A phenylalanine sits on a strand of the DinB-like domain-containing protein from a Vulcanimicrobiota bacterium, the lone aromatic residue in a site rich in arginines. This protein is our target, and the binder is a 90-residue minibinder.

The target sequence: MSAARARARRYGLRVVFADLGDWAACELLAEYDARNREIRVNRRVAGSLRGTELRRFVDLAVAHELYHHREAIGEVRRLEKRSEREAAADAFALTVVALQ

The starting binder: QKGKFDFETWLELENTYFEANEILDLMKEGAIKDEEIIKQMEDFIEKVRELIDVFEKGPPDEEIEKEFAKKMKEINKMKKELKKKIKKKQ

Co-folded model of the target and the binder:
Amino acid sequence: MSAARARARRYGLRVVFADLGDWAACELLAEYDARNREIRVNRRVAGSLRGTELRRFVDLAVAHELYHHREAIGEVRRLEKRSEREAAADAFALTVVALQ
Amino acid sequence: QKGKFDFETWLELENTYFEANEILDLMKEGAIKDEEIIKQMEDFIEKVRELIDVFEKGPPDEEIEKEFAKKMKEINKMKKELKKKIKKKQ
């Protein structure tokens, strides 16, 4: 079971799997859509994974995007630099995975 | 093919687990007060969790795949039975 998906659902977010492209850059693993209250995970990446690797990828990706939702609703302070926000999202994701 | 050790089967099991838990939460909040149906839903959720755990342990051998396919059929039967019982109580 994906702990990060469970946590996202408690915030009222849908987690869906969609083809986000085959990209080397940036935000191709997943994305957060505040308007539609949705986290989209790239099914190209997820579909290529199995077992523990699949679970870990999904948990990290969803928790990372959930952090951005927490920023959007004011639960955590939005840092000024994008690199700092992304690092905080990654740190949060590692915390969520570690608590399992 | 249903019961495969692939991403689509994993996703179906995960979605079933979360949907069933949402229904269970509604039951416990008072939507259905039949304790037998609540217990059956709890048992169903646990069985689904067990299959997800099997899936996530890694590549299976032939015997594990046969057992998984058998349990997938059981889960699907339980799901249909629970849907009927819940619909009758609404």
């Amino acid at each position: 079971m994906s702990a990060a998906r469970a946590r996202a659902r408690r915030y009222g977010l849908r987690v869906v799997f969609a083809d986000l492209g085959d990209w080397a850059a940036c935000e191709l693993l997943a994305e957060y859509d505040a308007r539609n209250r949705e986290i989209r995970v790239n099914r190209r990446v997820a579909g290529s994974l199995r077992g523990t690797e699949l679970r870990r990828f999904v948990d990290l990706a969803v928790a990372h995007e959930l952090y951005h939702h927490r920023e959007a609703i004011g639960e955590v302070r939005r840092l000024e630099k994008r690199s700092e926000r992304e690092a905080a999202a990654d740190a949060f994701a590692l915390t969520v995975v570690a608590l399992q | 093919q249903k019961g495969k050790f692939d991403f689509e089967t994993w996703l179906e099991l995960e979605n079933t687990y979360f949907e069933a838990n949402e229904i269970l939460d509604l039951m416990k909040e008072g939507a259905i007060k039949d304790e037998e149906i609540i217990k059956q839903m709890e048992d169903f959720i646990e069985k689904v969790r067990e299959l997800i755990d099997v899936f996530e342990k890694g590549p299976p051998d032939e015997e594990i795949e046969k057992e998984f396919a058998k349990k997938m059929k059981e889960i699907n039967k339980m799901k249909k039975e629970l849907k009927k019982k819940i619909k009758k109580k609404q």

Every structure and every change in binding described here comes from computer prediction, with nothing measured at the bench.

That phenylalanine is the target's F17, which forms a hydrophobic patch with V15, A46, L54 and V58. The site's arginines are R5, R9, R43, R50 and R55. At the start, the binder's first helix lays F7, W10 and L11 against the patch, while its E8, E14 and E22 pair with target R43, R5 and R9. From the second helix, E56 reaches target R55. Each round mutates the baseline, meaning the best binder so far.

What happens with W10->Y, a swap of one aromatic for another in the first helix? It underperforms the baseline in silico. W10 rests against target F17, L54 and V58, and with tyrosine there the binder has no reliable predicted placement. The smaller, more polar ring may cover that patch less well.

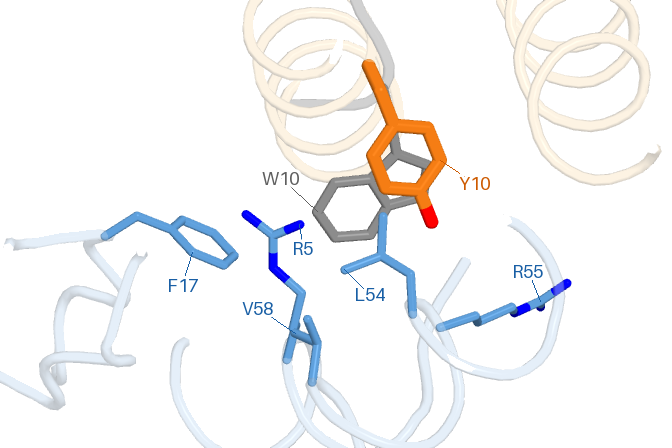
W10->Y near target F17, L54 and V58, with the old side chain in gray, the new one in orange and target residues in blue. Here and below, any dashes link polar atoms that lie close in one sampled model; the text goes by what most predictions agree on, which may be fewer bonds.

How does the combination Y17->I/R49->F/E56->Q fare? This also underperforms. In the baseline, Y17 lies against target M1, R49 in the second helix grazes it, and E56 forms a salt bridge with target R55. The variant's pose is uncertain. Losing the charge at 56 is a plausible cause, but the mutations cannot be judged separately.

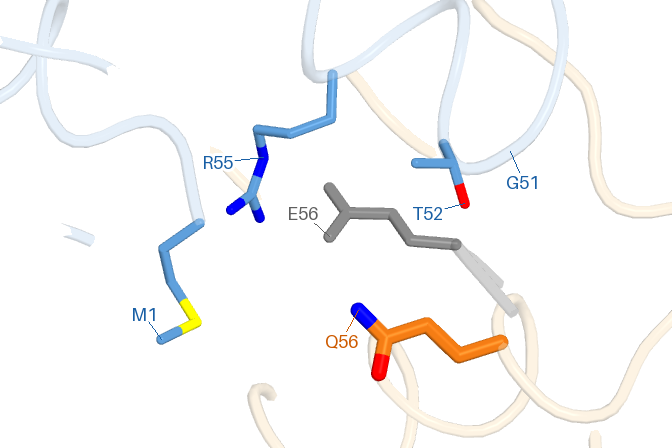
E56->Q near target G51, T52 and R55, with the variant laid onto the earlier design's pose.

And what of F7->L/L11->Y/D61->N? The trio outperforms the starting design in silico and becomes the baseline. L7 keeps the phenylalanine's contacts with target F17, R43, A46 and L54, giving up G47. Where L11 met only target F17, Y11 also reaches R5, V15 and V58. Position 61, in a loop, has no lasting contact either way.

Elsewhere, binder W10 gains target R55 and E19 pairs with R9, though binder R49 comes close to the like-charged R55. Binder E14 lets go of target M1 and S2, and N15 loses its hydrogen bond to R5. Wider coverage of the patch may explain the gain, but this round cannot credit any one mutation.

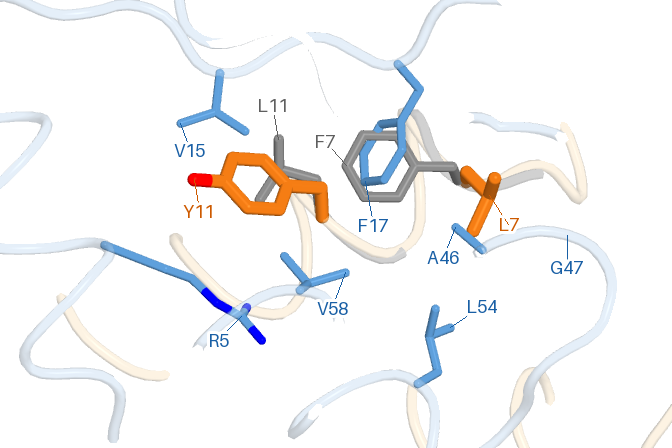
F7->L/L11->Y among target R5, V15, F17, A46, L54 and V58, with the old binder laid onto the new pose.

What does E56->I do in the second helix? It underperforms by a wide margin. E56 sits against target G51 and pairs with R55, whereas the isoleucine variant cannot be placed with confidence. A hydrocarbon side chain offers the arginine no countercharge, which suggests that the acid matters here.

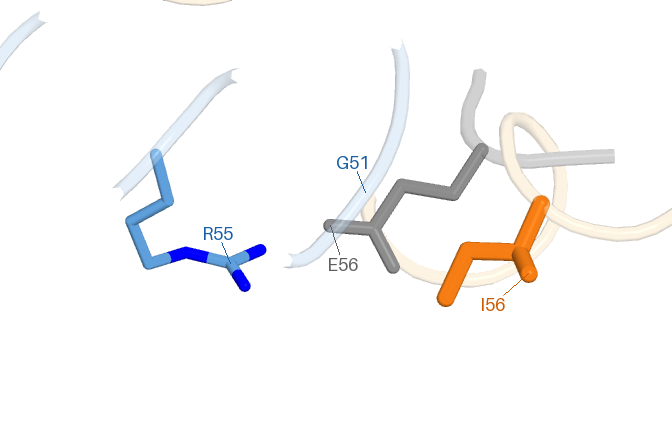
E56->I beside target G51 and R55, with the variant laid onto the earlier design's pose.

Back on the first helix, how does F18->I compare? It underperforms the baseline. Both side chains lean on target M1, so the local contacts do little to explain the result. Binder Y11 does lose touch with target V58, perhaps because the helix settles a little differently.

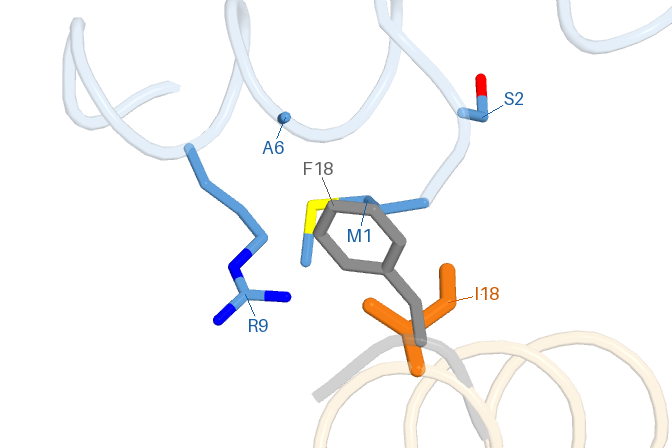
F18->I with target M1, S2, A6 and R9.

What about its neighbor, with E19->S? The variant underperforms badly in silico. E19 makes a salt bridge with target R9, and with serine no dependable pose emerges. Serine is short and neutral, so the likely cost is the missing charge pair.

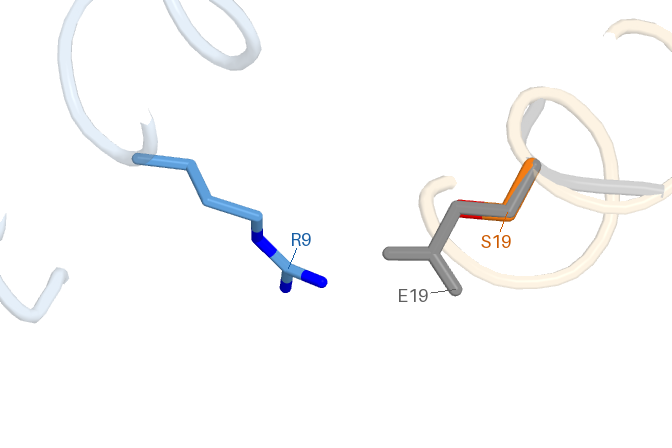
E19->S next to target R9, with the variant laid onto the earlier design's pose.

How does the binder respond to Y11->I? It underperforms, and tyrosine stays. Y11 spans target R5, V15, F17 and V58, while the isoleucine variant's placement is in doubt. Isoleucine is hydrophobic too, but probably lacks the reach and flat face to lie against both the patch and an arginine.

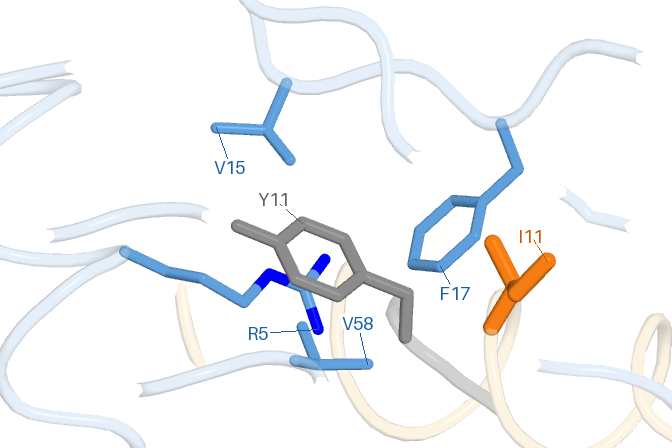
Y11->I among target R5, V15, F17 and V58.

What comes of a larger ring in the first helix, Y17->W? In silico, it underperforms. Binder Y17 has no consistent target contact in this baseline, yet tryptophan leaves the complex without a trustworthy pose. The contacts do not explain why.

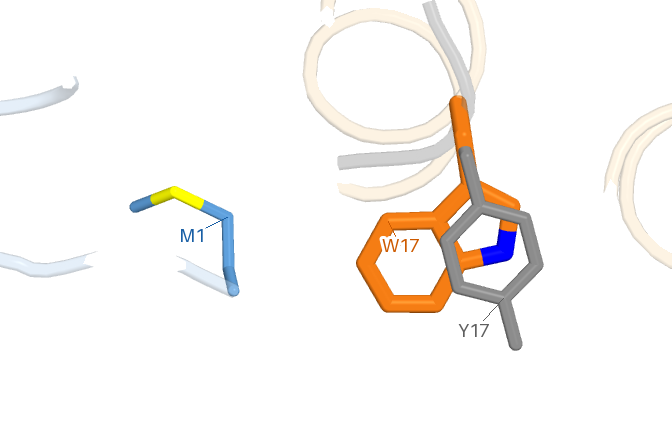
Y17->W near target M1.

What if L7->F restores the original residue at position 7? It underperforms heavily. L7 nestles among target F17, R43, A46 and L54, and the reverted binder finds no convincing pose. This isolates one member of the earlier trio and shows that leucine matters in the present design. Since phenylalanine fits in the starting binder, its bulk may be a problem specifically when Y11 shares the patch.

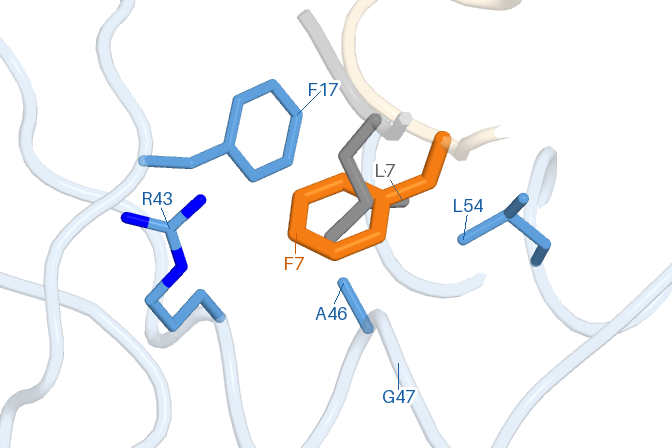
L7->F among target F17, R43, A46, G47 and L54.

What is the effect of shortening an acid with E56->D? This one outperforms the baseline in silico and is carried forward. Like the glutamate, D56 touches target G51 and forms a salt bridge with R55, so the contacts alone do not account for the gain. Aspartate has one fewer rotatable bond and may hold the same charge in place more economically.

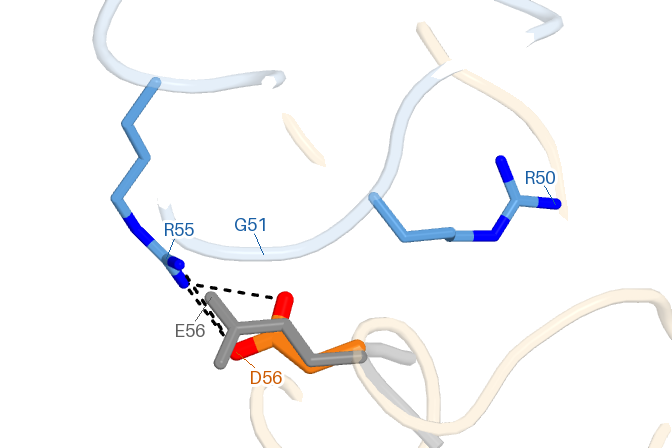
E56->D beside target R50, G51 and R55.

Where does F18->D, an acid in place of an aromatic, lead? It outperforms the baseline and is kept. D18 still rests on target M1, and adds a hydrogen bond to the backbone of S2 and a salt bridge with R5. Nearby, binder E14 now lies against target R5, and N15 hydrogen-bonds to R5 and R9.

The target's N-terminal end offers backbone hydrogen bonding and positive charge. A carboxylate can use both, as neither phenylalanine nor isoleucine can, which probably explains its advantage.

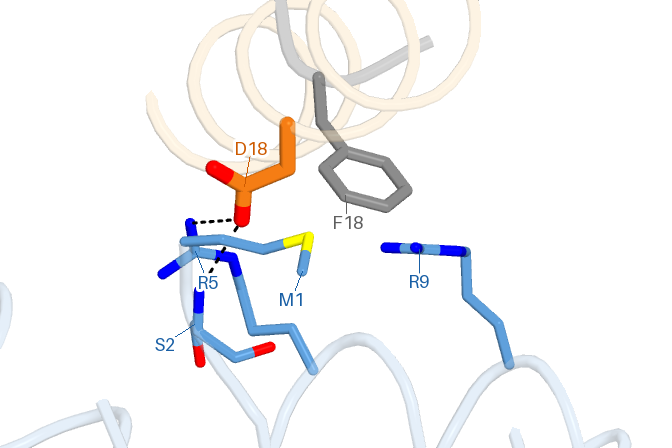
F18->D with target M1, S2, R5 and R9.

How does Y11->W/E22->G/F55->Y, spread over both helices, turn out? It underperforms by a large margin. W11 meets the same target residues as Y11, and Y55 adds hydrogen bonding to target R50, which F55 only leans on. G22, however, gives up the glutamate's contact with target M1 and its salt bridge with R9. Binder N15 also loses its hydrogen bonds to R5 and R9, and D18 its bond to S2.

Glycine removes a charge and tends to loosen helices, making it a reasonable suspect, but the other mutations could share the blame.

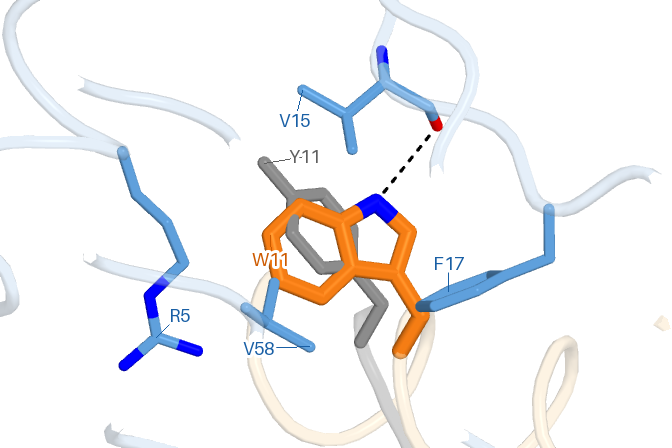
Y11->W among target R5, V15, F17 and V58.

What does the unbranched side chain of L7->M bring? The mutant underperforms in silico. M7 keeps target F17 and L54 but loses R43 and A46. Binder E8 gains a hydrogen bond to the backbone of target F17, and N15 settles against R5 and R9. Meanwhile E22 loses its salt bridge with R9, and F55 and D56 no longer press on target R50 and G51. Leucine's compact, branched shape seems to suit this spot better.

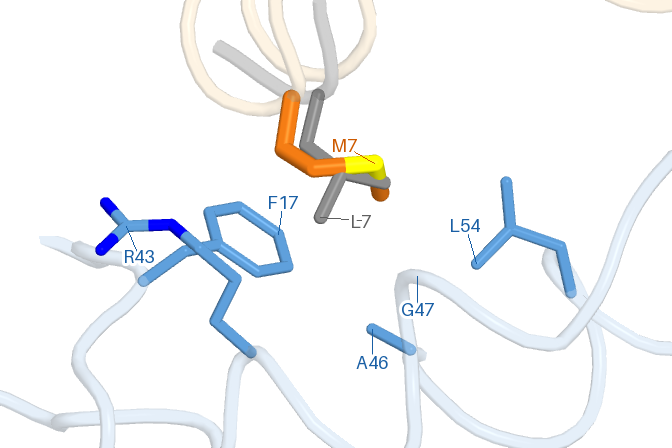
L7->M among target F17, R43, A46, G47 and L54.

In the loop after the second helix, what does G58->A do? It performs about level with the baseline and is not kept. Glycine and alanine both merely brush target R50. Binder F55 gains a backbone hydrogen bond to that arginine, without any clear benefit.

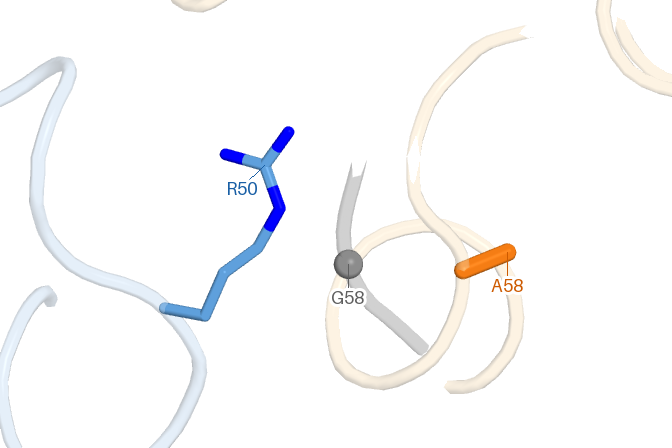
G58->A near target R50.

How does an aliphatic residue fare at position 10, with W10->I? It underperforms severely. W10 now covers target F17, L54, R55 and V58, whereas I10 makes no sustained contact. Binder N15 also loses its hydrogen bond to target R9, and D56 its contact with G51. Together with the tyrosine result, this suggests that the position needs the broad indole ring.

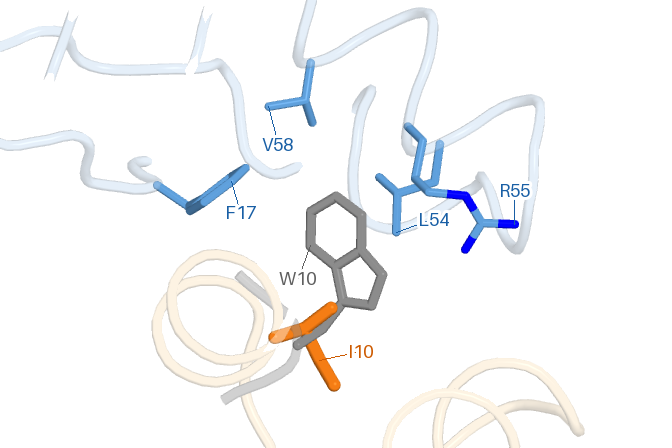
W10->I with target F17, L54, R55 and V58.

And one helical turn along, what about E14->I? This too falls far short, underperforming the baseline in silico. E14 lies against target R5 and R55 and forms salt bridges with them, while the mutant has no well-defined pose. An acid between arginines can offset their mutual repulsion, a role that isoleucine presumably leaves unfilled.

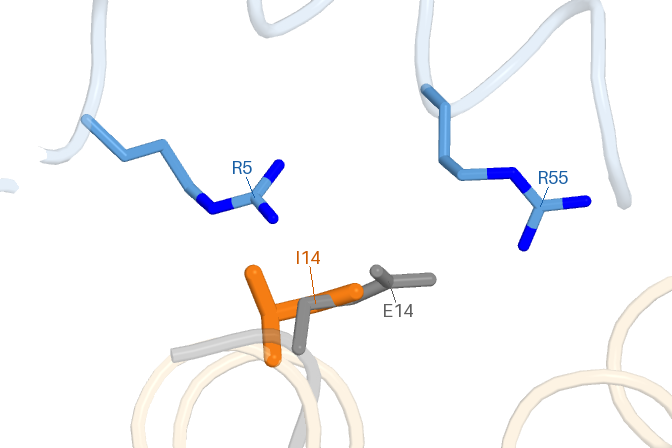
E14->I with target R5 and R55, the variant laid onto the earlier design's pose.

What follows from Y11->A? The design underperforms by a long way. Tyrosine's spread across target R5, V15, F17 and V58 shrinks to a glancing touch on F17. Binder E14 and E19 also stop leaning on target R5 and R9, respectively, and E22 loses its salt bridge with R9. The ring appears both to cover the patch and to help seat the rest of the helix.

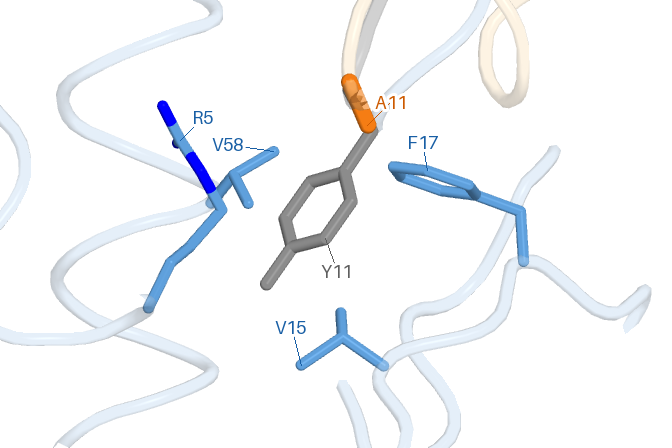
Y11->A among target R5, V15, F17 and V58.

How does a shorter acid do at position 19, with E19->D? It roughly ties the baseline in silico, so glutamate remains. D19 keeps the salt bridge with target R9 but no longer lies along it. Binder N15 and E22 lose their polar links to R9, and E14 trades packing against R5 for a backbone hydrogen bond. Set beside the serine result, this implies that charge counts for more than length here.

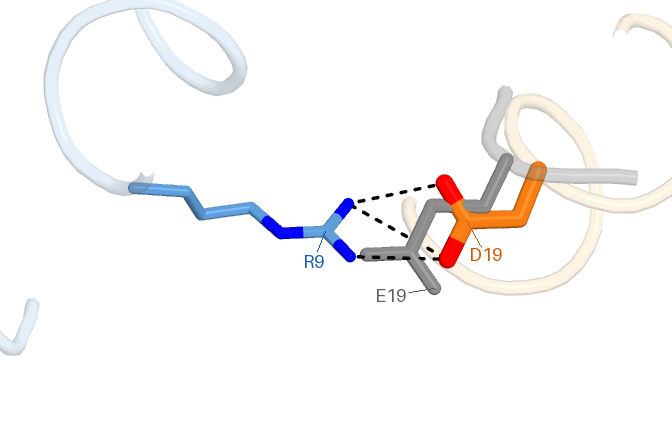
E19->D next to target R9.

What happens when T9->S removes a methyl group from the first helix? The variant outperforms the baseline in silico and replaces it. Neither threonine nor serine has a stable contact with the target. Binder F55 gains a backbone hydrogen bond to target R50, but the same bond appears with G58->A to no advantage, so the improvement is unexplained.

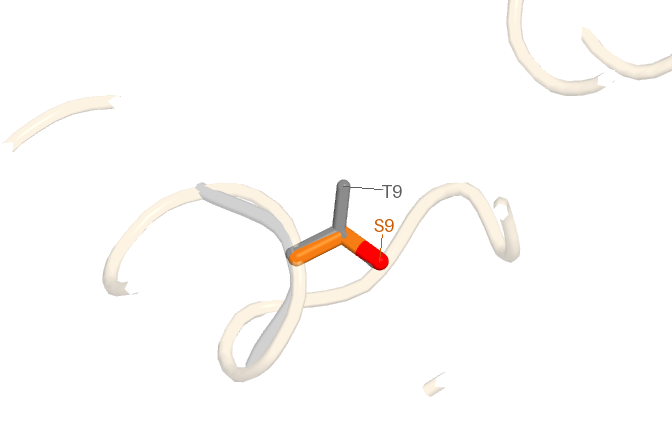
T9->S, with no target residue close enough to be drawn.

That variant is the best design overall. It carries F7->L/T9->S/L11->Y/F18->D/E56->D/D61->N, far outperforms the starting binder in silico, and has a confidently predicted interface.

Its sequence: QKGKFDLESWYELENTYDEANEILDLMKEGAIKDEEIIKQMEDFIEKVRELIDVFDKGPPNEEIEKEFAKKMKEINKMKKELKKKIKKKQ

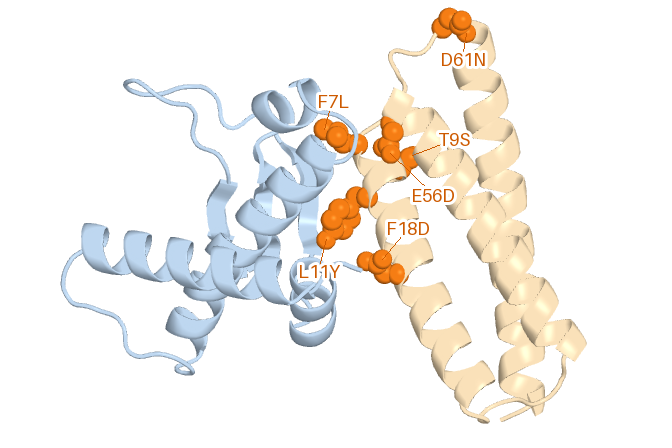
The whole final complex, with the target in pale blue, the binder in pale orange and the side chains that differ from the start as orange spheres.

So what does this target want from a binder? The predictions favor a helix that covers the patch around target F17 with closely matched shapes: leucine at 7, tryptophan at 10 and tyrosine at 11. Hydrophobicity alone is not enough. Smaller residues at 10 or 11 are disfavored, as are phenylalanine and methionine at 7 once Y11 is present.

Around that core, the predictions favor acids facing the target's arginines: E8 for R43, E14 for R5 and R55, D18 for R5 and the S2 backbone, E19 and E22 for R9, and D56 for R55. Binder N15 and F55 add hydrogen bonds to R5 and R50. Aspartate is preferred at 56, while either acid serves at 19. For the best predicted binding, avoid trading the acids at 14, 19 and 56 for neutral side chains, and give position 18 a small acid rather than a hydrophobic group.